A glutamate stands out as the only acidic residue in a largely helical patch of hydrophobic, polar and basic side chains on anthranilate phosphoribosyltransferase from Pahsextavirus. This patch is the site considered here for an antibody Fv. Every structure and every effect on binding described below is computed, and none is measured.

The target sequence is: MYTNEMLEQVLTAMLDSGSIHEDTCHALLATNTKMIPRIGKFVEQGTLSIKTANSIMAGLRQLRANR

The starting Fv is: VH: EVQLVESGPSLVKPSQTLSLTCSVTGDSVTSRAWNWIRKFPGNKLEFMGYINPNGDTYYKPSLKSRISITRDTSKNQYFLQLNSVTAEDTATYYCARSLSNDPDEIGVFDYWGQGTSVTVSS VL: DIQMTQTTSSLSASLGDGITISCRASQDIDNALNWYQQKPDGTVKLLIYYTLFLRSGVPSRFSGSGSGTDYSLTISNLEQEDIATYFCQQTYTRSLTFGGGTKLEIK

A model of the two together, with the target as the first chain:
Amino acid sequence: MYTNEMLEQVLTAMLDSGSIHEDTCHALLATNTKMIPRIGKFVEQGTLSIKTANSIMAGLRQLRANR
Amino acid sequence: EVQLVESGPSLVKPSQTLSLTCSVTGDSVTSRAWNWIRKFPGNKLEFMGYINPNGDTYYKPSLKSRISITRDTSKNQYFLQLNSVTAEDTATYYCARSLSNDPDEIGVFDYWGQGTSVTVSS
Amino acid sequence: DIQMTQTTSSLSASLGDGITISCRASQDIDNALNWYQQKPDGTVKLLIYYTLFLRSGVPSRFSGSGSGTDYSLTISNLEQEDIATYFCQQTYTRSLTFGGGTKLEIK
């Protein structure tokens, strides 16, 4: 499924392009819940926009497809 | 916990104005966009419009000539007025909160009222 | 306006079954698709937003999938409390249109 290793790879690319804040990346990686519910919870808390969440999911889907 | 409760008349005569109130607890009517949605007989849902935190409104174009959404921040309530009603306005009316104020999230309704049934009949 | 079609208006299933409810948009809506549950008592809840994201407090047996014009809600391990009507809704345009609903009954 989706792992923190995959998430870190996606977030690193998004950090490099400036599309996500470093504090948000650290918070996402520190959480140990299932990936999709985790990302949704961050949206509901206002710490992640839906647009950014969709970008994360698109990146994760691409990584899974390349395996 | 955020709660929304619709109130108003259950019967309105044709050509009159339908006036509904949404009472909000657990959040402020200025913190989000607040929406009106109705369900016709036969399960057809229709988004009607919303009021933004700054007081600006958006209305479905087909309703724009007849609809008004307002609020009373001191009572933490917002209102629907629908003018010149006909039998086609018979529906259950719901108030609903938008997930956030982001343009992509306004159309996600995270809390709904239980709805109030309105019949338009002579 | 974007037309949202739920071709199945009514489903009947047994406790413990899995079911899938379909929703089709008249154009590509780029995953901007929400699912709502309306219980017989009239209570409406957001289940899933933007195709994938499960609302906090919604059981994990609910899931969403799809892309482009074709979207699905899957409910696994059906429980009595899942008796409801399920609506899809697009949020790609400001018209915010809903599907016609799919009523689920447990036999």

Antibody residues carry the prefix H: or L: for the heavy or light chain and are numbered sequentially along each chain; unprefixed residues belong to the target. Each step mutates the template, meaning the best design so far, and is compared with it. The starting Fv has no reliably predicted placement on the target.

The framework mutation L:Y49R is predicted to be damaging. The Fv cannot be placed with confidence with either tyrosine or arginine here, so contacts offer no explanation, and the template stays.

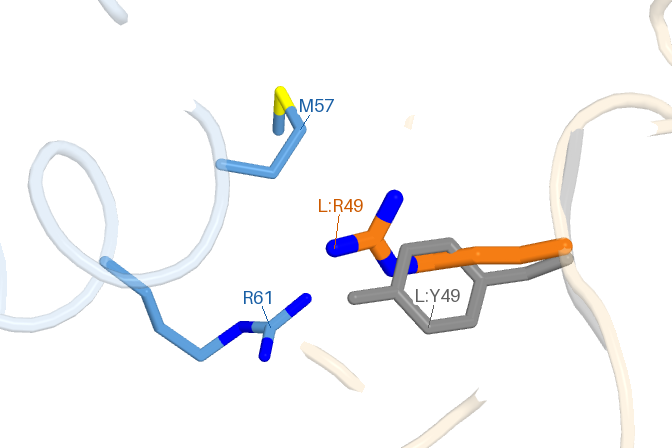
L:Y49R near Met57 and Arg61, with the old binder laid onto the new pose; in the close-ups the old side chain is gray, the new one orange and the target's residues blue. The close-ups each come from a single predicted structure, whose polar contacts are dashed; the text counts only contacts that most of the models share.

With H:V108Y, in CDR-H3, the Fv is less likely to bind, by the model. A small branched side chain becomes a large aromatic one, but the pose remains uncertain and the cause unknown. Valine is retained.

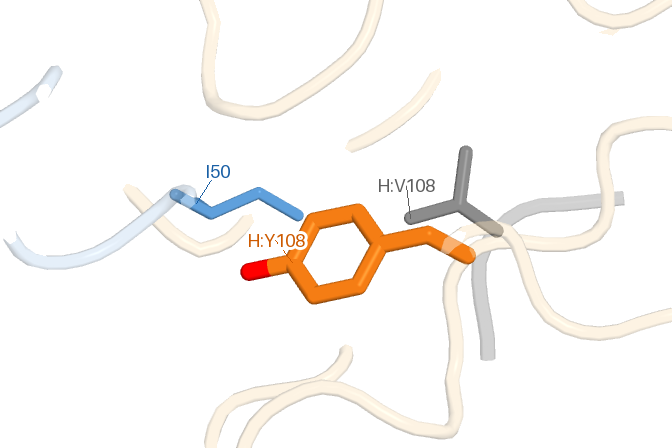
H:V108Y shown with Ile50 of the target.

L:L52S, in CDR-L2, is also predicted to be damaging and is dropped. Serine removes hydrophobic surface, although without a dependable pose no particular contact can be blamed.

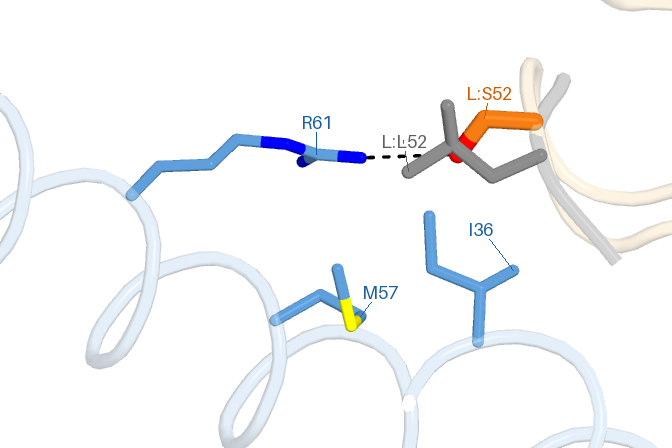
L:L52S shown with Ile36, Met57 and Arg61.

Pairing L:Y50L with L:R55P in the same loop makes binding less likely, by the model. An aromatic ring and a positive charge go together, and the still unsettled pose cannot separate their effects. Neither mutation is kept.

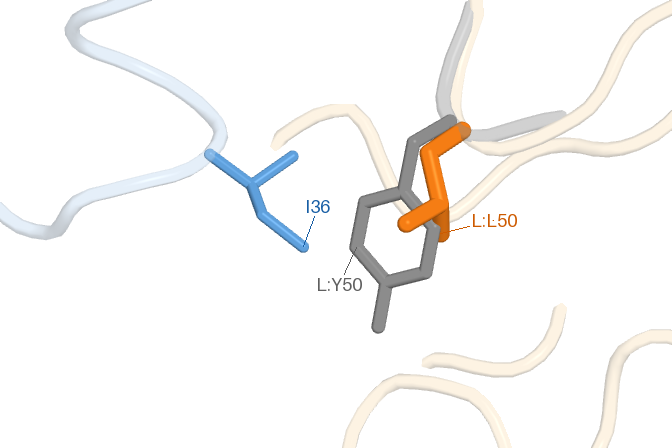
L:Y50L near Ile36, with the old binder laid onto the new pose.

The combination of H:N101R and L:L52V is predicted to be advantageous and becomes the template. The Fv now adopts a confident pose, in which L:Val52 packs against Ile36, a natural pairing of branched hydrophobic side chains. H:Arg101, in CDR-H3, makes no persistent contact with the target. This step alone cannot divide the credit between them.

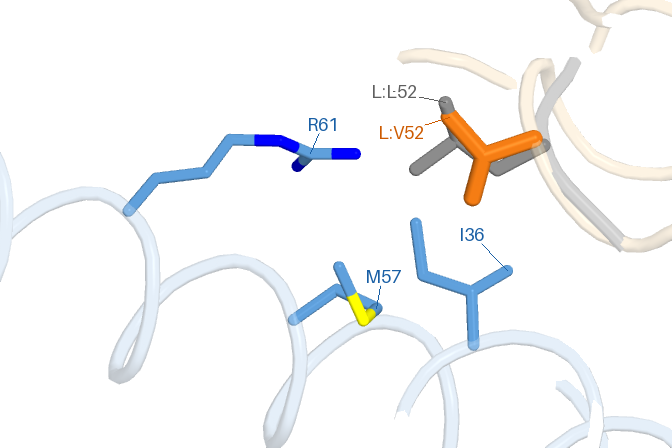
L:L52V shown with Ile36, Met57 and Arg61.

L:Y49N is predicted to be severely damaging. In the template, L:Tyr49 hydrogen-bonds to the backbone of Gly40 and packs on Val43; with asparagine, the confident pose is lost. Glycine leaves the helix backbone accessible, and tyrosine probably suits the spot because its ring covers the valine while its hydroxyl reaches that backbone. Asparagine is polar but much shorter, and the tyrosine stays.

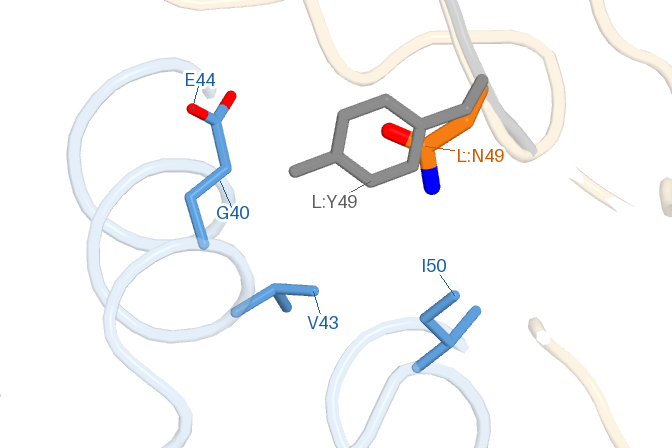
L:Y49N with Gly40, Val43, Glu44 and Ile50, the variant laid onto the earlier design's pose.

A design carrying L:Y49G and L:Y50L is far less likely to bind, by the model, and is set aside. The contacts of L:Tyr49 are given up along with the packing of L:Tyr50 on Ile50 and Asn54, and no reliable pose survives. The preceding step suggests that losing L:Tyr49 could be enough, so little is learned about leucine at L:50.

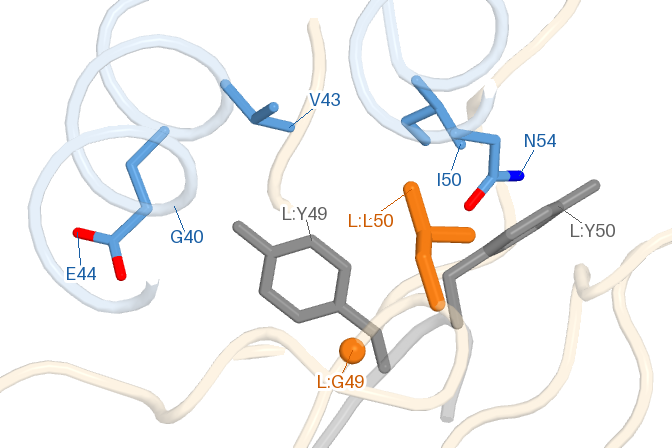
L:Y50L and L:Y49G shown with Gly40, Val43, Glu44, Ile50 and Asn54.

H:V108P is predicted to be tolerated, with essentially no change. Valine and proline both merely graze Ile50, consistent with a peripheral position that accepts either compact side chain. The template keeps valine.

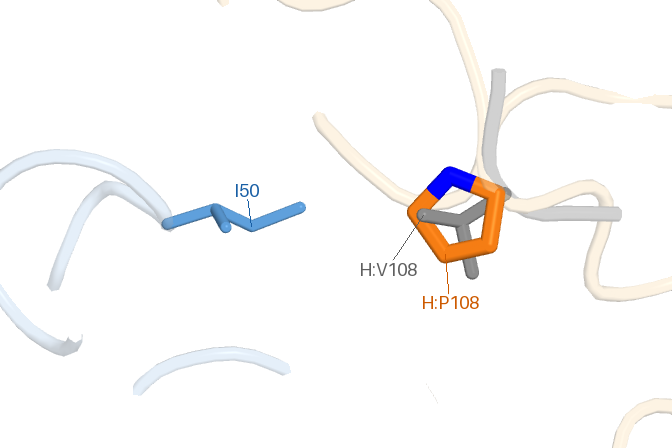
H:V108P shown with Ile50.

In CDR-L1, L:D30N makes the Fv more likely to bind, by the model, and is adopted. The aspartate only brushes Asn54, whereas the asparagine forms a hydrogen bond to it through its own backbone. Since either residue has that backbone, removing the charge may help indirectly, by letting the loop settle closer.

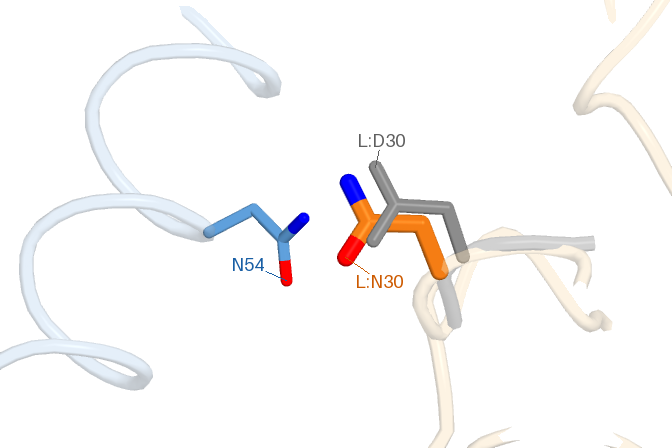
L:D30N shown with Asn54.

The triple mutation L:N31S, L:R55V and L:S56T is predicted to be damaging. L:Arg55 forms a salt bridge with Glu44, which valine scarcely reaches. Threonine preserves the backbone and side-chain hydrogen bonds of L:Ser56 to Glu44, while serine at L:31 loses faint contacts with Asn54 and Arg61. Elsewhere, L:Tyr49 gains packing on Ile50, and H:Glu105 loses a hydrogen bond to the Lys51 backbone. The missing salt bridge is a plausible cause, though it is not isolated, and all three mutations are discarded.

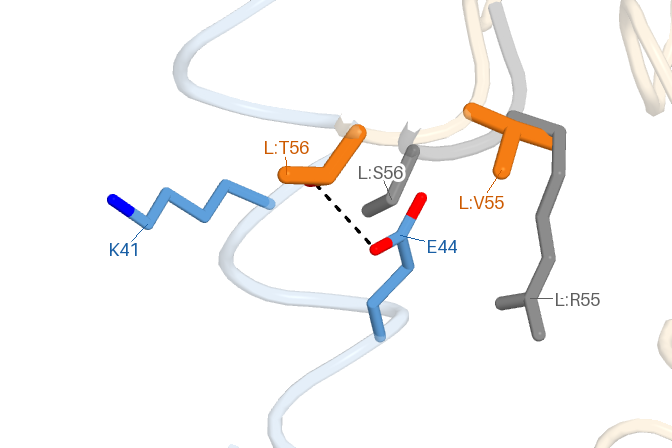
L:S56T and L:R55V shown with Lys41 and Glu44.

L:R55K together with L:S95R is predicted to be advantageous, and both enter the template. Lysine maintains the salt bridge with Glu44 and also packs against that residue, presumably through its flexible aliphatic stem. Position L:95, in CDR-L3, has no lasting target contact as serine or arginine. The visible change is thus at L:55, but a contribution from L:Arg95 cannot be excluded.

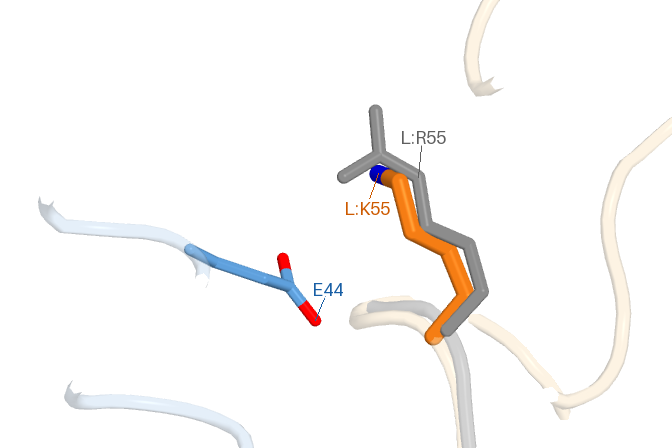
L:R55K shown with Glu44.

Restoring leucine through L:V52L leaves the Fv less likely to bind, by the model. Valine packs on Ile36, and leucine touches both Ile36 and Met57, so the additional contact brings no benefit. Given the earlier result with serine, the position seems to prefer a side chain that is hydrophobic but compact. Valine remains.

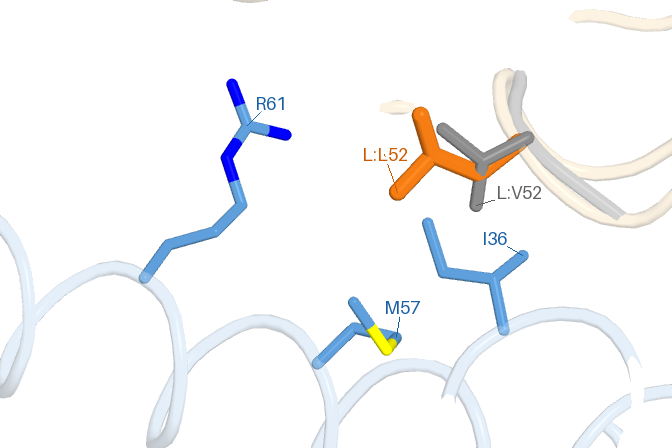
L:V52L shown with Ile36, Met57 and Arg61.

Combining H:E105P, L:N30H and L:Y50M is predicted to be advantageous, and all three are carried forward. H:Glu105, in CDR-H3, packs on Ser49 and Ile50 and hydrogen-bonds to the backbone of Ile50 and Lys51; proline has no stable target contact. L:His30 likewise gives up the bond to Asn54, while L:Met50 takes over the packing of tyrosine on Ile50 and Asn54. The gains appear elsewhere: H:Leu99 and H:Ile106 now pack on Ile50, and H:Arg101 hydrogen-bonds to the Val43 backbone. CDR-H3 appears to rearrange, exchanging polar contacts for hydrophobic cover of Ile50.

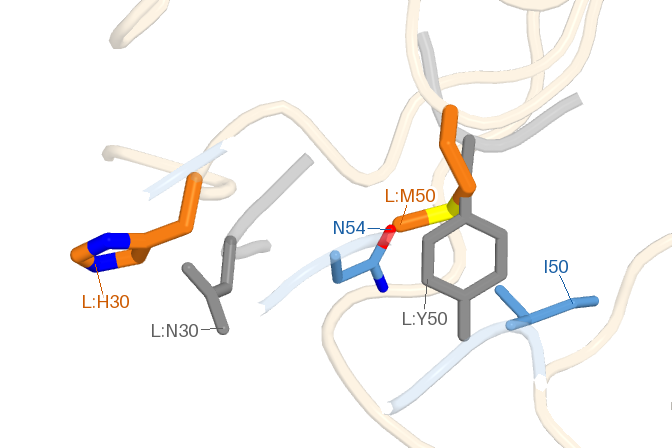
L:Y50M and L:N30H shown with Ile50 and Asn54.

With H:S100D, also in CDR-H3, the Fv is more likely to bind, by the model, and the template is updated. A glancing contact between serine and Ile50 becomes firmer packing. Aspartate is an unusual partner for isoleucine, so it may act partly by shaping the loop, although the contacts do not establish this.

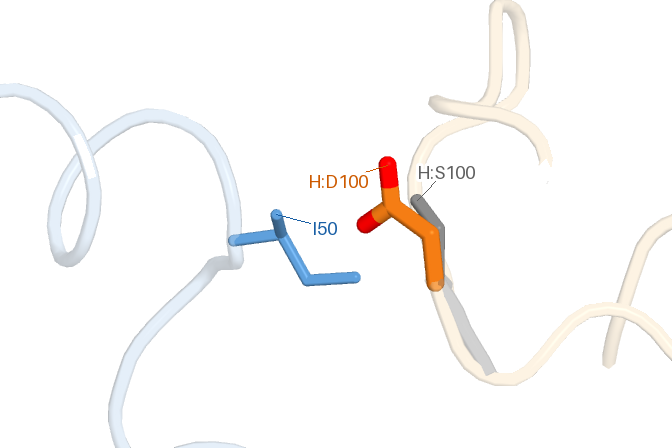
H:S100D shown with Ile50.

Introducing H:N52D, H:P105E and L:M50Y is predicted to be strongly damaging. Neither H:Asn52, in CDR-H2, nor H:Pro105 contacts the target steadily in the template, whereas L:Met50 packs on Ile50 and Asn54. The variant has no trustworthy pose, which leaves the responsible mutation unidentified, and it is abandoned.

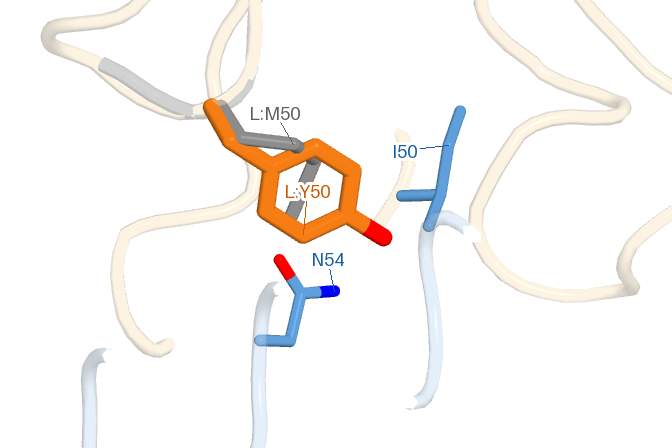
L:M50Y with Ile50 and Asn54, the variant laid onto the earlier design's pose.

The set H:D100I, H:R101Y and L:K55Y makes binding much less likely, by the model. Isoleucine extends the packing at H:100 from Ile50 to Val43, but tyrosine at H:101 loses the contact that arginine now makes with the loop residue Gly46. L:Tyr55 still lies against Glu44 yet cannot form a salt bridge. As with valine at L:55, loss of that charge pair accompanies a poorer prediction, again among other changes. The template is unchanged.

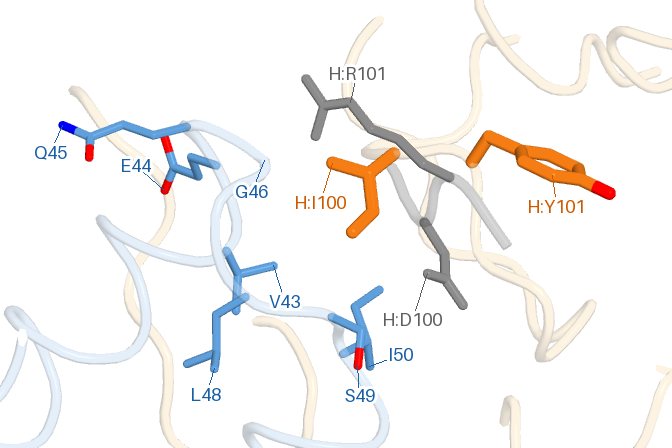
H:D100I and H:R101Y shown with Val43, Glu44, Gln45, Gly46, Leu48, Ser49 and Ile50.

On its own, H:P105E is predicted to be severely damaging. Unlike proline, the glutamate reaches the target and packs on Lys51, while H:Asp100 gains packing on Ser49 and a hydrogen bond to the Ile50 backbone. However, H:Leu99 and H:Ile106 both come away from Ile50. Proline is retained, and its value probably lies in restricting the loop to a shape that presents these hydrophobic neighbours.

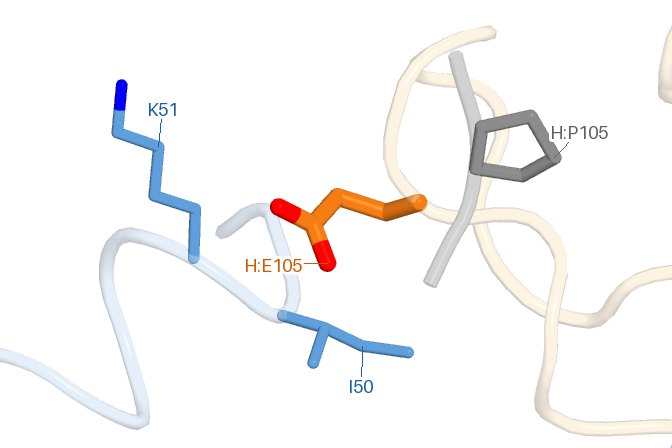
H:P105E shown with Ile50 and Lys51.

H:P105E combined with L:M50Y yields an Fv far less likely to bind, by the model, and is not kept. The packing of L:Met50 on Ile50 and Asn54 gives way to an uncertain pose, so H:N52D is not needed for such a collapse. Glutamate alone leaves a pose intact, which hints that methionine helps in this background. Both original residues are compatible with a confident pose in earlier templates, however, so the effect seems to depend on context.

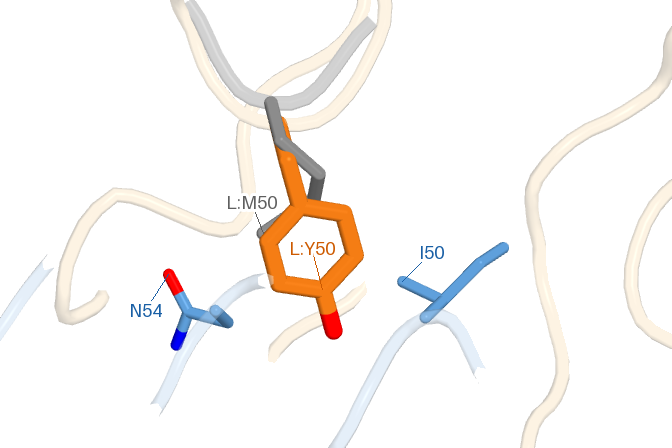
L:M50Y shown with Ile50 and Asn54.

The best design overall is the template obtained with H:S100D: VH: EVQLVESGPSLVKPSQTLSLTCSVTGDSVTSRAWNWIRKFPGNKLEFMGYINPNGDTYYKPSLKSRISITRDTSKNQYFLQLNSVTAEDTATYYCARSLDRDPDPIGVFDYWGQGTSVTVSS VL: DIQMTQTTSSLSASLGDGITISCRASQDIHNALNWYQQKPDGTVKLLIYMTVFLKSGVPSRFSGSGSGTDYSLTISNLEQEDIATYFCQQTYTRRLTFGGGTKLEIK

It differs from the start by H:S100D, H:N101R, H:E105P, L:D30H, L:Y50M, L:L52V, L:R55K and L:S95R. By the model it is far more likely to bind, and its interface is predicted with confidence.

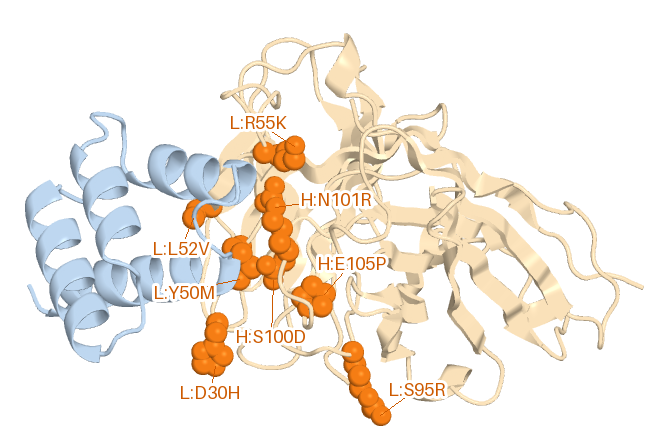
The whole final complex, with the target pale blue, the binder pale orange and the side chains that differ from the start as orange spheres.

Against this target, the predictions favor mostly hydrophobic cover of Ile50, supplied by H:Leu99, H:Ile106, H:Val108 and L:Met50 alongside H:Asp100, with proline at H:105 apparently organizing the loop. They favor a positive side chain at L:55 and a small hydroxyl-bearing one at L:56 to engage Glu44, and tyrosine at L:49 to span Gly40 and Val43. Ile36 is best met by a compact valine at L:52. The aromatic L:Phe53, never varied here, covers Ile36, Ile39, Gly40 and Met57, while H:Arg101 on Gly46 and L:Asn31 on Arg61 complete the edges. The predictions argue against replacing L:Tyr49, enlarging L:Val52 or returning glutamate to H:105 and, less directly, against removing the charge at L:55. Added contacts are not favored when they displace the hydrophobic packing on Ile50.